The target is the KINB signaling pathway activation protein.

Target sequence: MNVIVSLQEKQKEKQLKYERKMLRELSLKTLRSNIRDAFDMQELHRQYEDYCIELGIESYLLGARYSKFGYYGESFFDVKYRALEEEQQLTEMLFHFLASMAMREIESKDEEVLYESCQRFISLWWREGYEKGERRYRLKLH

Starting binder: SEEDDRRMDEVVREGVAEIRRRVEAGLSPEAIERTVEIIRSVVSFLAEFGEQALDFAISFFIQLLRLFRDHGSDELIFALREEFVDFVDSLQ

All structures and binding effects described here come from computational prediction, and none has been measured.

## Phe56 to Asp

What happens if the binder's Phe56 becomes Asp? The mutant ranks lower than the starting design, which remains the incumbent. Phe56, on helix 3, rests against the target's Arg20, whereas Asp hardly reaches it, and binder Ile58 also loses target Leu28. An opposite charge apparently cannot make up for the lost packing.

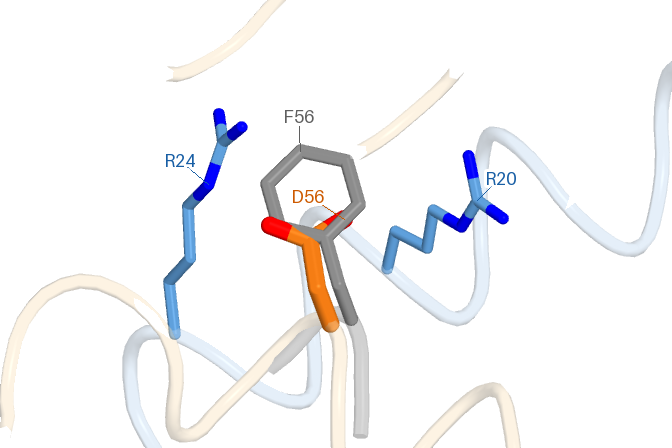
Phe56 to Asp, with the old side chain in gray, the new one in orange, and target Arg20 and Arg24 in blue. Here and below, any dashes link polar atoms that lie close in one sampled model; some don't hold up in repeat predictions, and the text doesn't count them.

## Phe56 to Thr

How does an uncharged replacement, Phe56 to Thr, compare with the incumbent? It too ranks lower. Thr56 cannot be placed reliably, so the explanation is tentative, but both replacements remove the broad ring that lies against target Arg20.

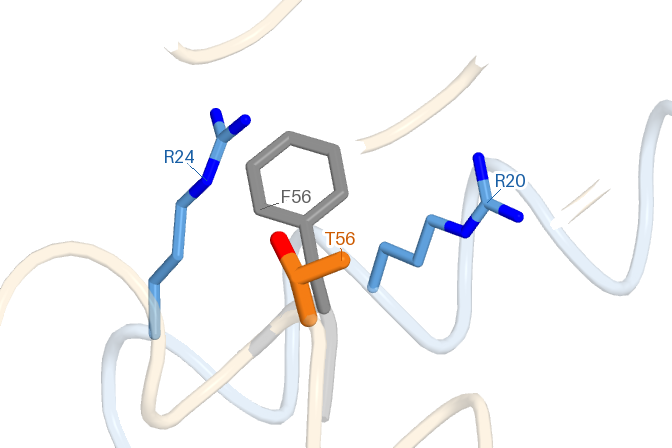
Phe56 to Thr, shown with target Arg20 and Arg24.

## Asp89 to Tyr

Does Asp89 to Tyr, near the end of binder helix 4, make a difference? The ranking hardly moves, and Asp stays. A glancing contact with target Arg32 gives way to packing against target Arg46, seemingly an even trade.

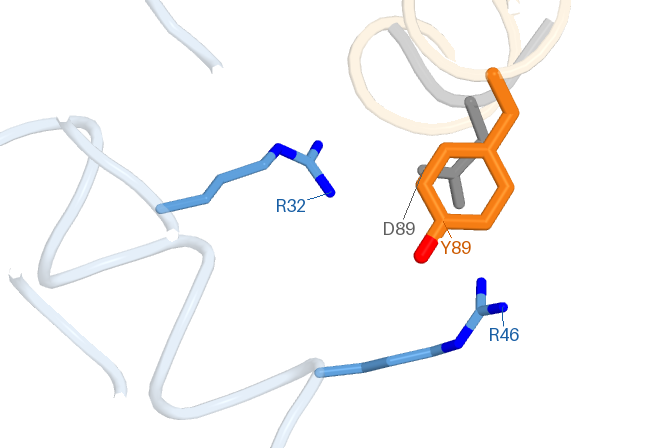
Asp89 to Tyr, with target Arg32 and Arg46.

## Gln63 to Met

What follows from changing Gln63 to Met on helix 3? Predicted binding is far weaker. Gln63 lies against target Leu16, which might seem a natural partner for hydrophobic Met. The mutant has no dependable modelled arrangement, however, so contacts cannot explain the drop.

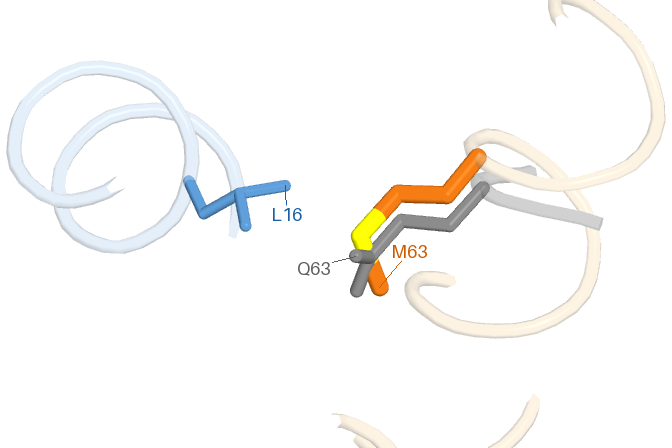
Gln63 to Met, shown with target Leu16.

## Arg81 to Thr

Where does Arg81 to Thr, on helix 4, leave the binder? This mutant ranks far higher and becomes the incumbent. Arg81 lies against target Tyr51 and Glu54, forming a salt bridge with the latter, while Thr sits against target Asp50.

The binder also shifts. Its Leu54 gains target Arg24, and its Ile58 gains Arg20 and Arg24. Meanwhile, binder Asp55 stops packing against Leu23 and Arg24, and Phe56 leaves Arg20. The short, branched side chain may permit an overall fit worth more than the lost salt bridge.

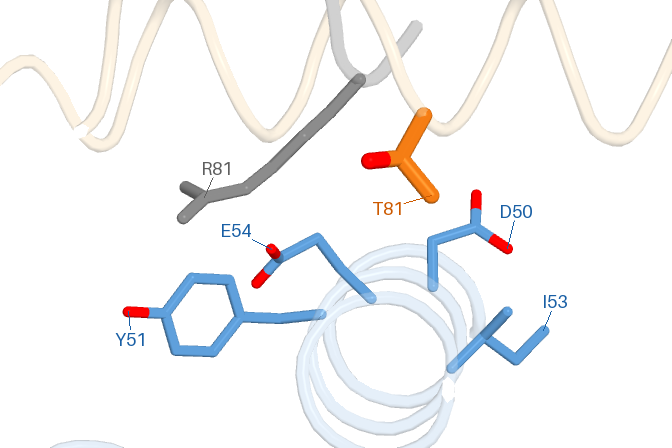
Arg81 to Thr, among target Asp50, Tyr51, Ile53 and Glu54.

## Ile58 to Trp

With Thr81 in place, what does Ile58 to Trp do? The mutant is predicted to bind far more weakly. From helix 3, Ile58 contacts target Arg20, Leu23 and Arg24. Trp keeps only Leu23 of these and adds Ile57.

Binder Leu54, Phe61 and Ile62 lose their contacts with target Arg24, Leu23 and Glu19, respectively. The bulky ring probably disrupts its neighbours' fit, and a new salt bridge from binder Arg66 to target Glu58 does not compensate.

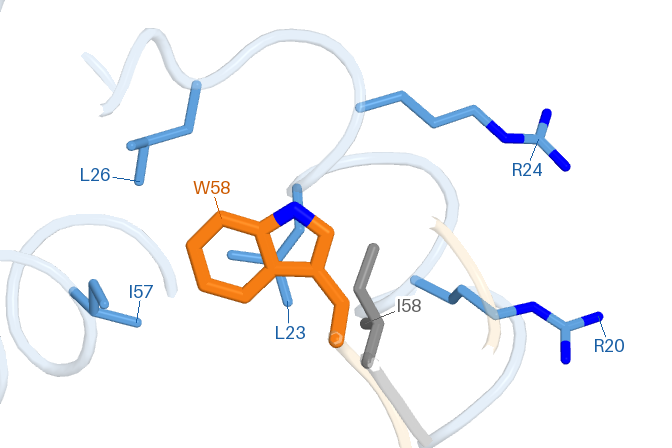
Ile58 to Trp, with target Arg20, Leu23, Arg24, Leu26 and Ile57.

## Ile62 to Gln

And Ile62 to Gln, one turn along the same helix? It ranks far lower. Ile62 nestles among target Leu16, Glu19 and Leu23. The position of Gln is uncertain, but a polar amide plausibly makes a poor partner for those leucines.

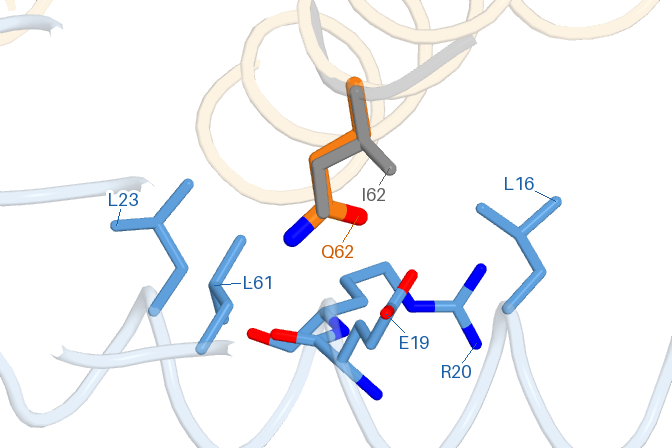
Ile62 to Gln, overlaid on the incumbent's pose, with target Leu16, Glu19, Arg20, Leu23 and Leu61.

## Phe78 to Thr

How does helix 4 respond to Phe78 to Thr? Predicted binding is about the same, and the incumbent stands. Phe78 leans on target Gln47, whereas Thr only grazes target Tyr51. Elsewhere, binder Asp55 regains packing against target Arg24, which may offset the loss of the ring.

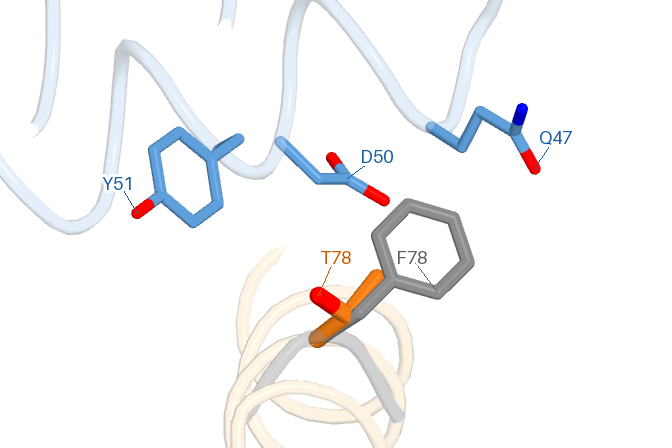
Phe78 to Thr, with target Gln47, Asp50 and Tyr51.

## Glu82 to Leu

What should we expect from Glu82 to Leu, also on helix 4? The mutant ranks lower. Glu82 sits close to the like-charged target Asp50, and Leu makes only faint contact there. Removing a repulsion would ordinarily help, so these contacts leave the result unexplained.

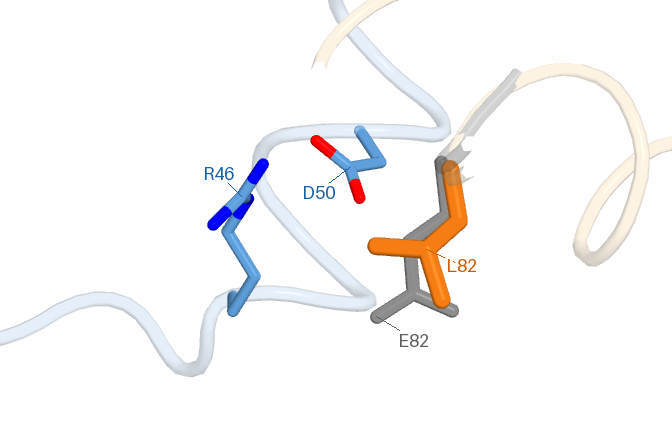
Glu82 to Leu, shown with target Arg46 and Asp50.

## Phe78 to Ile

Suppose Phe78 changes to Ile instead of Thr? The binder is predicted to bind more tightly, and Ile78 joins Thr81 in the incumbent. Ile keeps the contact with target Gln47 and adds Tyr51.

That tyrosine also gains a hydrogen bond from binder Arg69 and packing from binder Asp74, while Thr81 reaches target Ile53. A branched hydrocarbon, smaller than Phe but larger than Thr, seems to let this region settle together.

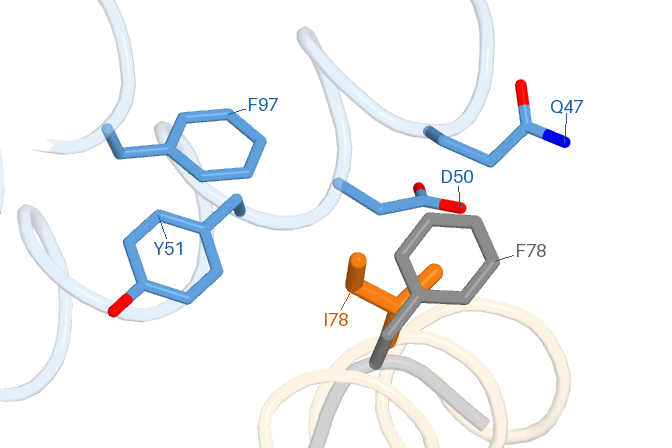
Phe78 to Ile, among target Gln47, Asp50, Tyr51 and Phe97.

## Ile78 to Ser

What if we then take Ile78 to Ser? This ranks lower, so Ile stays. Ser loses target Tyr51 and scarcely meets Gln47. Hydrogen bonds from binder Arg69 and Asp74 to Tyr51 disappear, as does a backbone hydrogen bond between binder Glu82 and target Arg46. Ser probably offers too little nonpolar surface to support this arrangement.

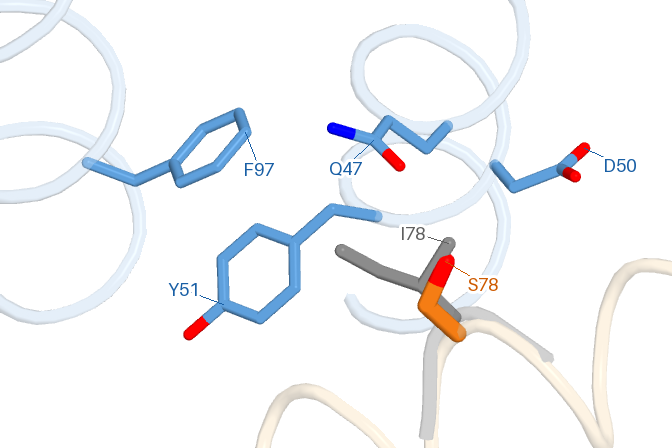
Ile78 to Ser, with target Gln47, Asp50, Tyr51 and Phe97.

## Arg66 to Met

Back on helix 3, how does Arg66 to Met fare? The prediction is much weaker binding. The salt bridge to target Glu19 dwindles to a marginal contact, and binder Arg69 loses its hydrogen bond to target Tyr51. Met is long and flexible too, which suggests that the positive charge is what counts.

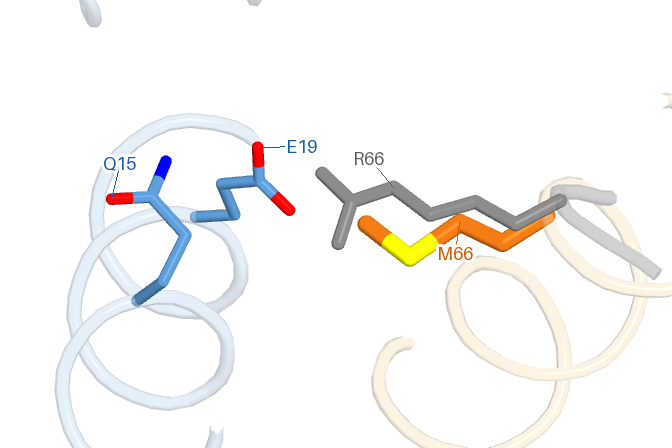
Arg66 to Met, with target Gln15 and Glu19.

## Asp55 to Arg

What comes of reversing a charge, with Asp55 to Arg? The mutant ranks far below the incumbent. Asp55, on helix 3, forms a salt bridge with target Arg24. The new side chain has no trustworthy placement, but repulsion from target Arg24 and nearby Arg20 is a reasonable inference.

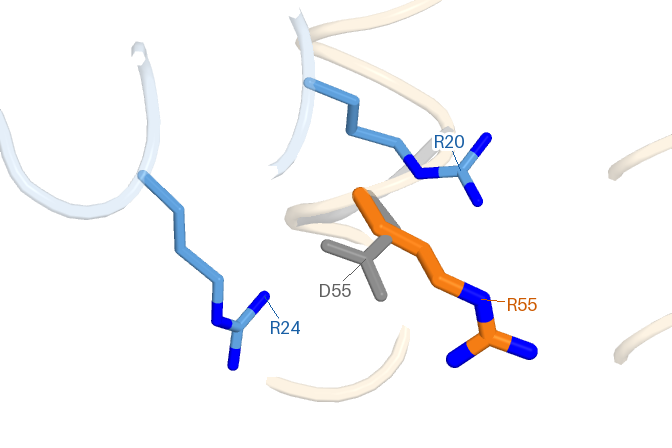
Asp55 to Arg, overlaid on the incumbent's pose, with target Arg20 and Arg24.

## Phe84 to Trp

Does enlarging a ring on helix 4, Phe84 to Trp, alter the ranking? It stays about level, and the change is not kept. Phe84 only brushes target Leu23, while Trp presses against Leu23 and Ile57, and binder Val85 gains target Leu28. Added contacts need not mean tighter predicted binding.

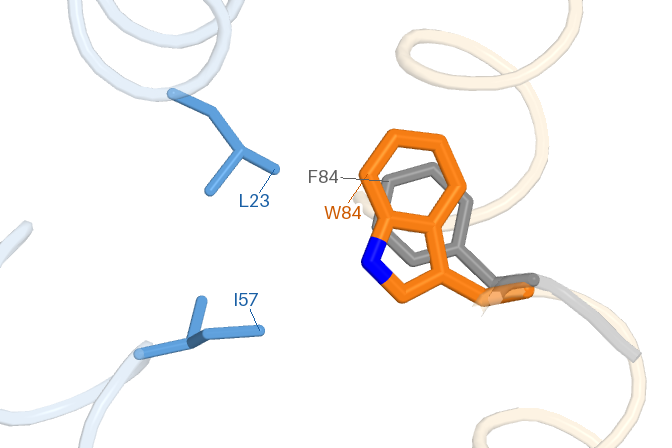
Phe84 to Trp, shown with target Leu23 and Ile57.

## Leu65 to Ser

What about Leu65 to Ser, on helix 3? The mutant ranks higher and takes over as the incumbent, retaining Ile78 and Thr81. Leu65 lies against target Glu54 and Glu58, and Ser touches only Glu54.

Around it, binder Phe61 gains target Glu54, Ile62 gains target Leu61, and Arg66 forms a salt bridge with Glu58. A small polar residue may suit this acidic patch while giving its neighbours room to approach.

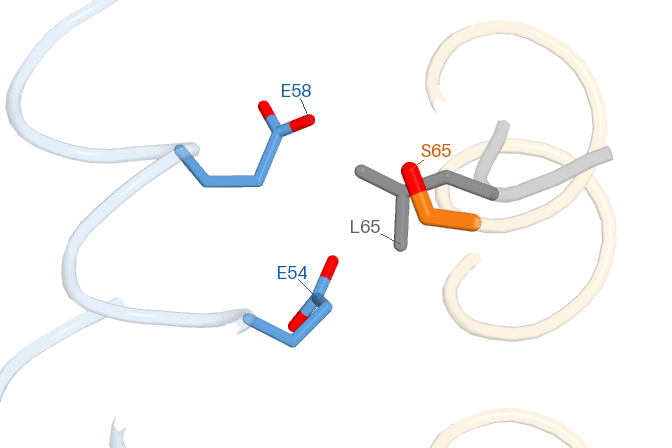
Leu65 to Ser, with target Glu54 and Glu58.

## Gln63 to Glu

Does swapping an amide for an acid, Gln63 to Glu, matter? Predicted binding is essentially unchanged, and Gln stays. Glu gives up target Leu16 and finds no consistent partner. Losing that contact is therefore unlikely, by itself, to explain the earlier result with Met.

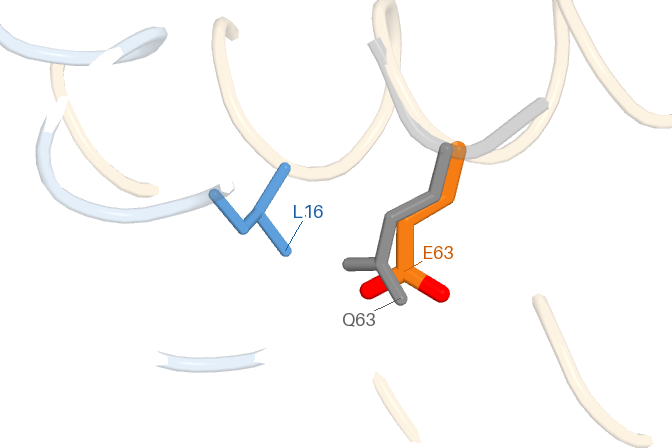
Gln63 to Glu, shown with target Leu16.

## Ser59 to Asp

What does Ser59 to Asp bring to helix 3? The mutant ranks about even with the incumbent and is not carried forward. Ser59 just skims target Leu16, whereas Asp contacts Leu16 and Arg20 and forms a salt bridge with the arginine. The cost of taking water away from the charges may cancel the gain.

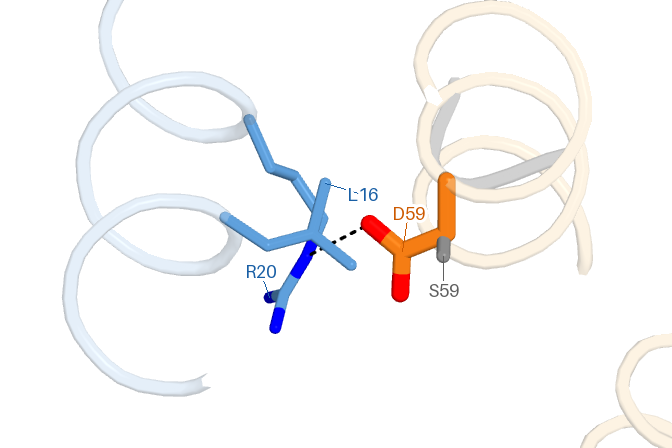
Ser59 to Asp, with target Leu16 and Arg20.

## Thr81 to Asn

How does an exchange of polar residues, Thr81 to Asn, turn out? It is predicted to bind far more weakly. Asn keeps target Asp50 but loses Ile53, and the binder shifts. Its Leu54 leaves target Arg24, and its Ile58 leaves target Arg20 and Arg24.

Binder Phe56 and Ile62 regain target Arg20 and Ile57, respectively, while the binder's own Arg20 approaches the like-charged target Lys12. Much of this undoes the shift seen with Arg81 to Thr, suggesting that the compact, branched shape of Thr helps set how the binder sits.

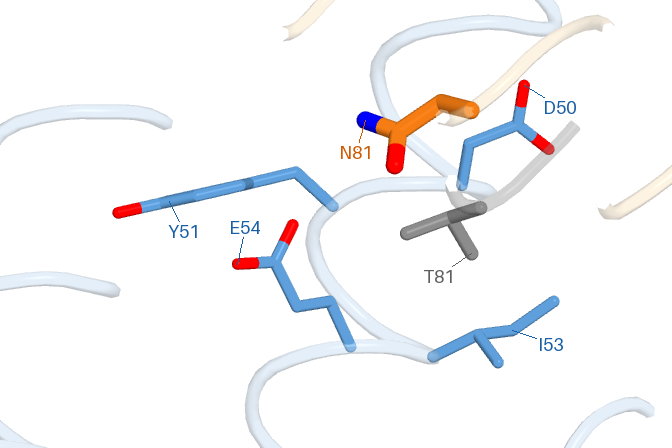
Thr81 to Asn, among target Asp50, Tyr51, Ile53 and Glu54.

## What the target wants

The best design overall carries Leu65 to Ser, Phe78 to Ile and Arg81 to Thr. It ranks far higher than the start, and its interface is predicted with confidence.

Final binder: SEEDDRRMDEVVREGVAEIRRRVEAGLSPEAIERTVEIIRSVVSFLAEFGEQALDFAISFFIQLSRLFRDHGSDELIIALTEEFVDFVDSLQ

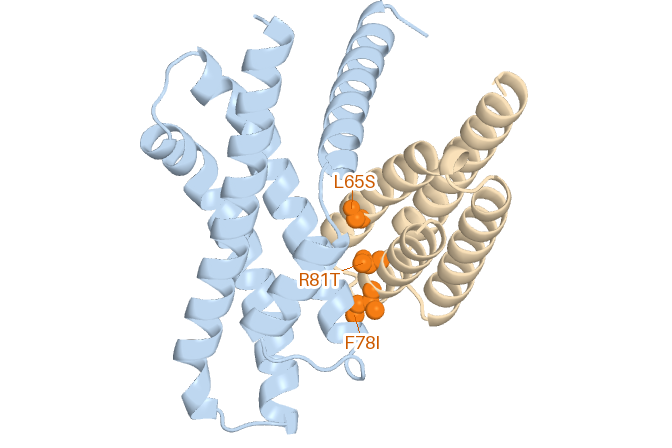
The final complex, with the target in pale blue, the binder in pale orange, and side chains that differ from the start as orange spheres.

The predictions favor a binder whose helix 3 combines aliphatic packing with matched charges. Ile58 and Ile62 cover the surface around target Leu23. On one side, acidic Asp55 pairs with target Arg24. On the other, basic Arg66 and Arg69 meet the patch formed by target Glu19, Glu54 and Glu58, where small, polar Ser65 is preferred to Leu.

On helix 4, they favor compact, branched side chains: Ile78 against target Gln47, Tyr51 and Phe97, and especially Thr81 against target Asp50 and Ile53. Glu82, which pairs with target Arg46 in the final model, is preferred to Leu.

The predictions argue most strongly against a bulky ring at binder position 58, a polar amide at 62, Met at 63, a reversed charge at 55, a lost charge at 66, and Arg or Asn at 81. The extra contacts tried at 59, 84 and 89 bring no clear predicted benefit, so a change is best judged by how the whole interface responds.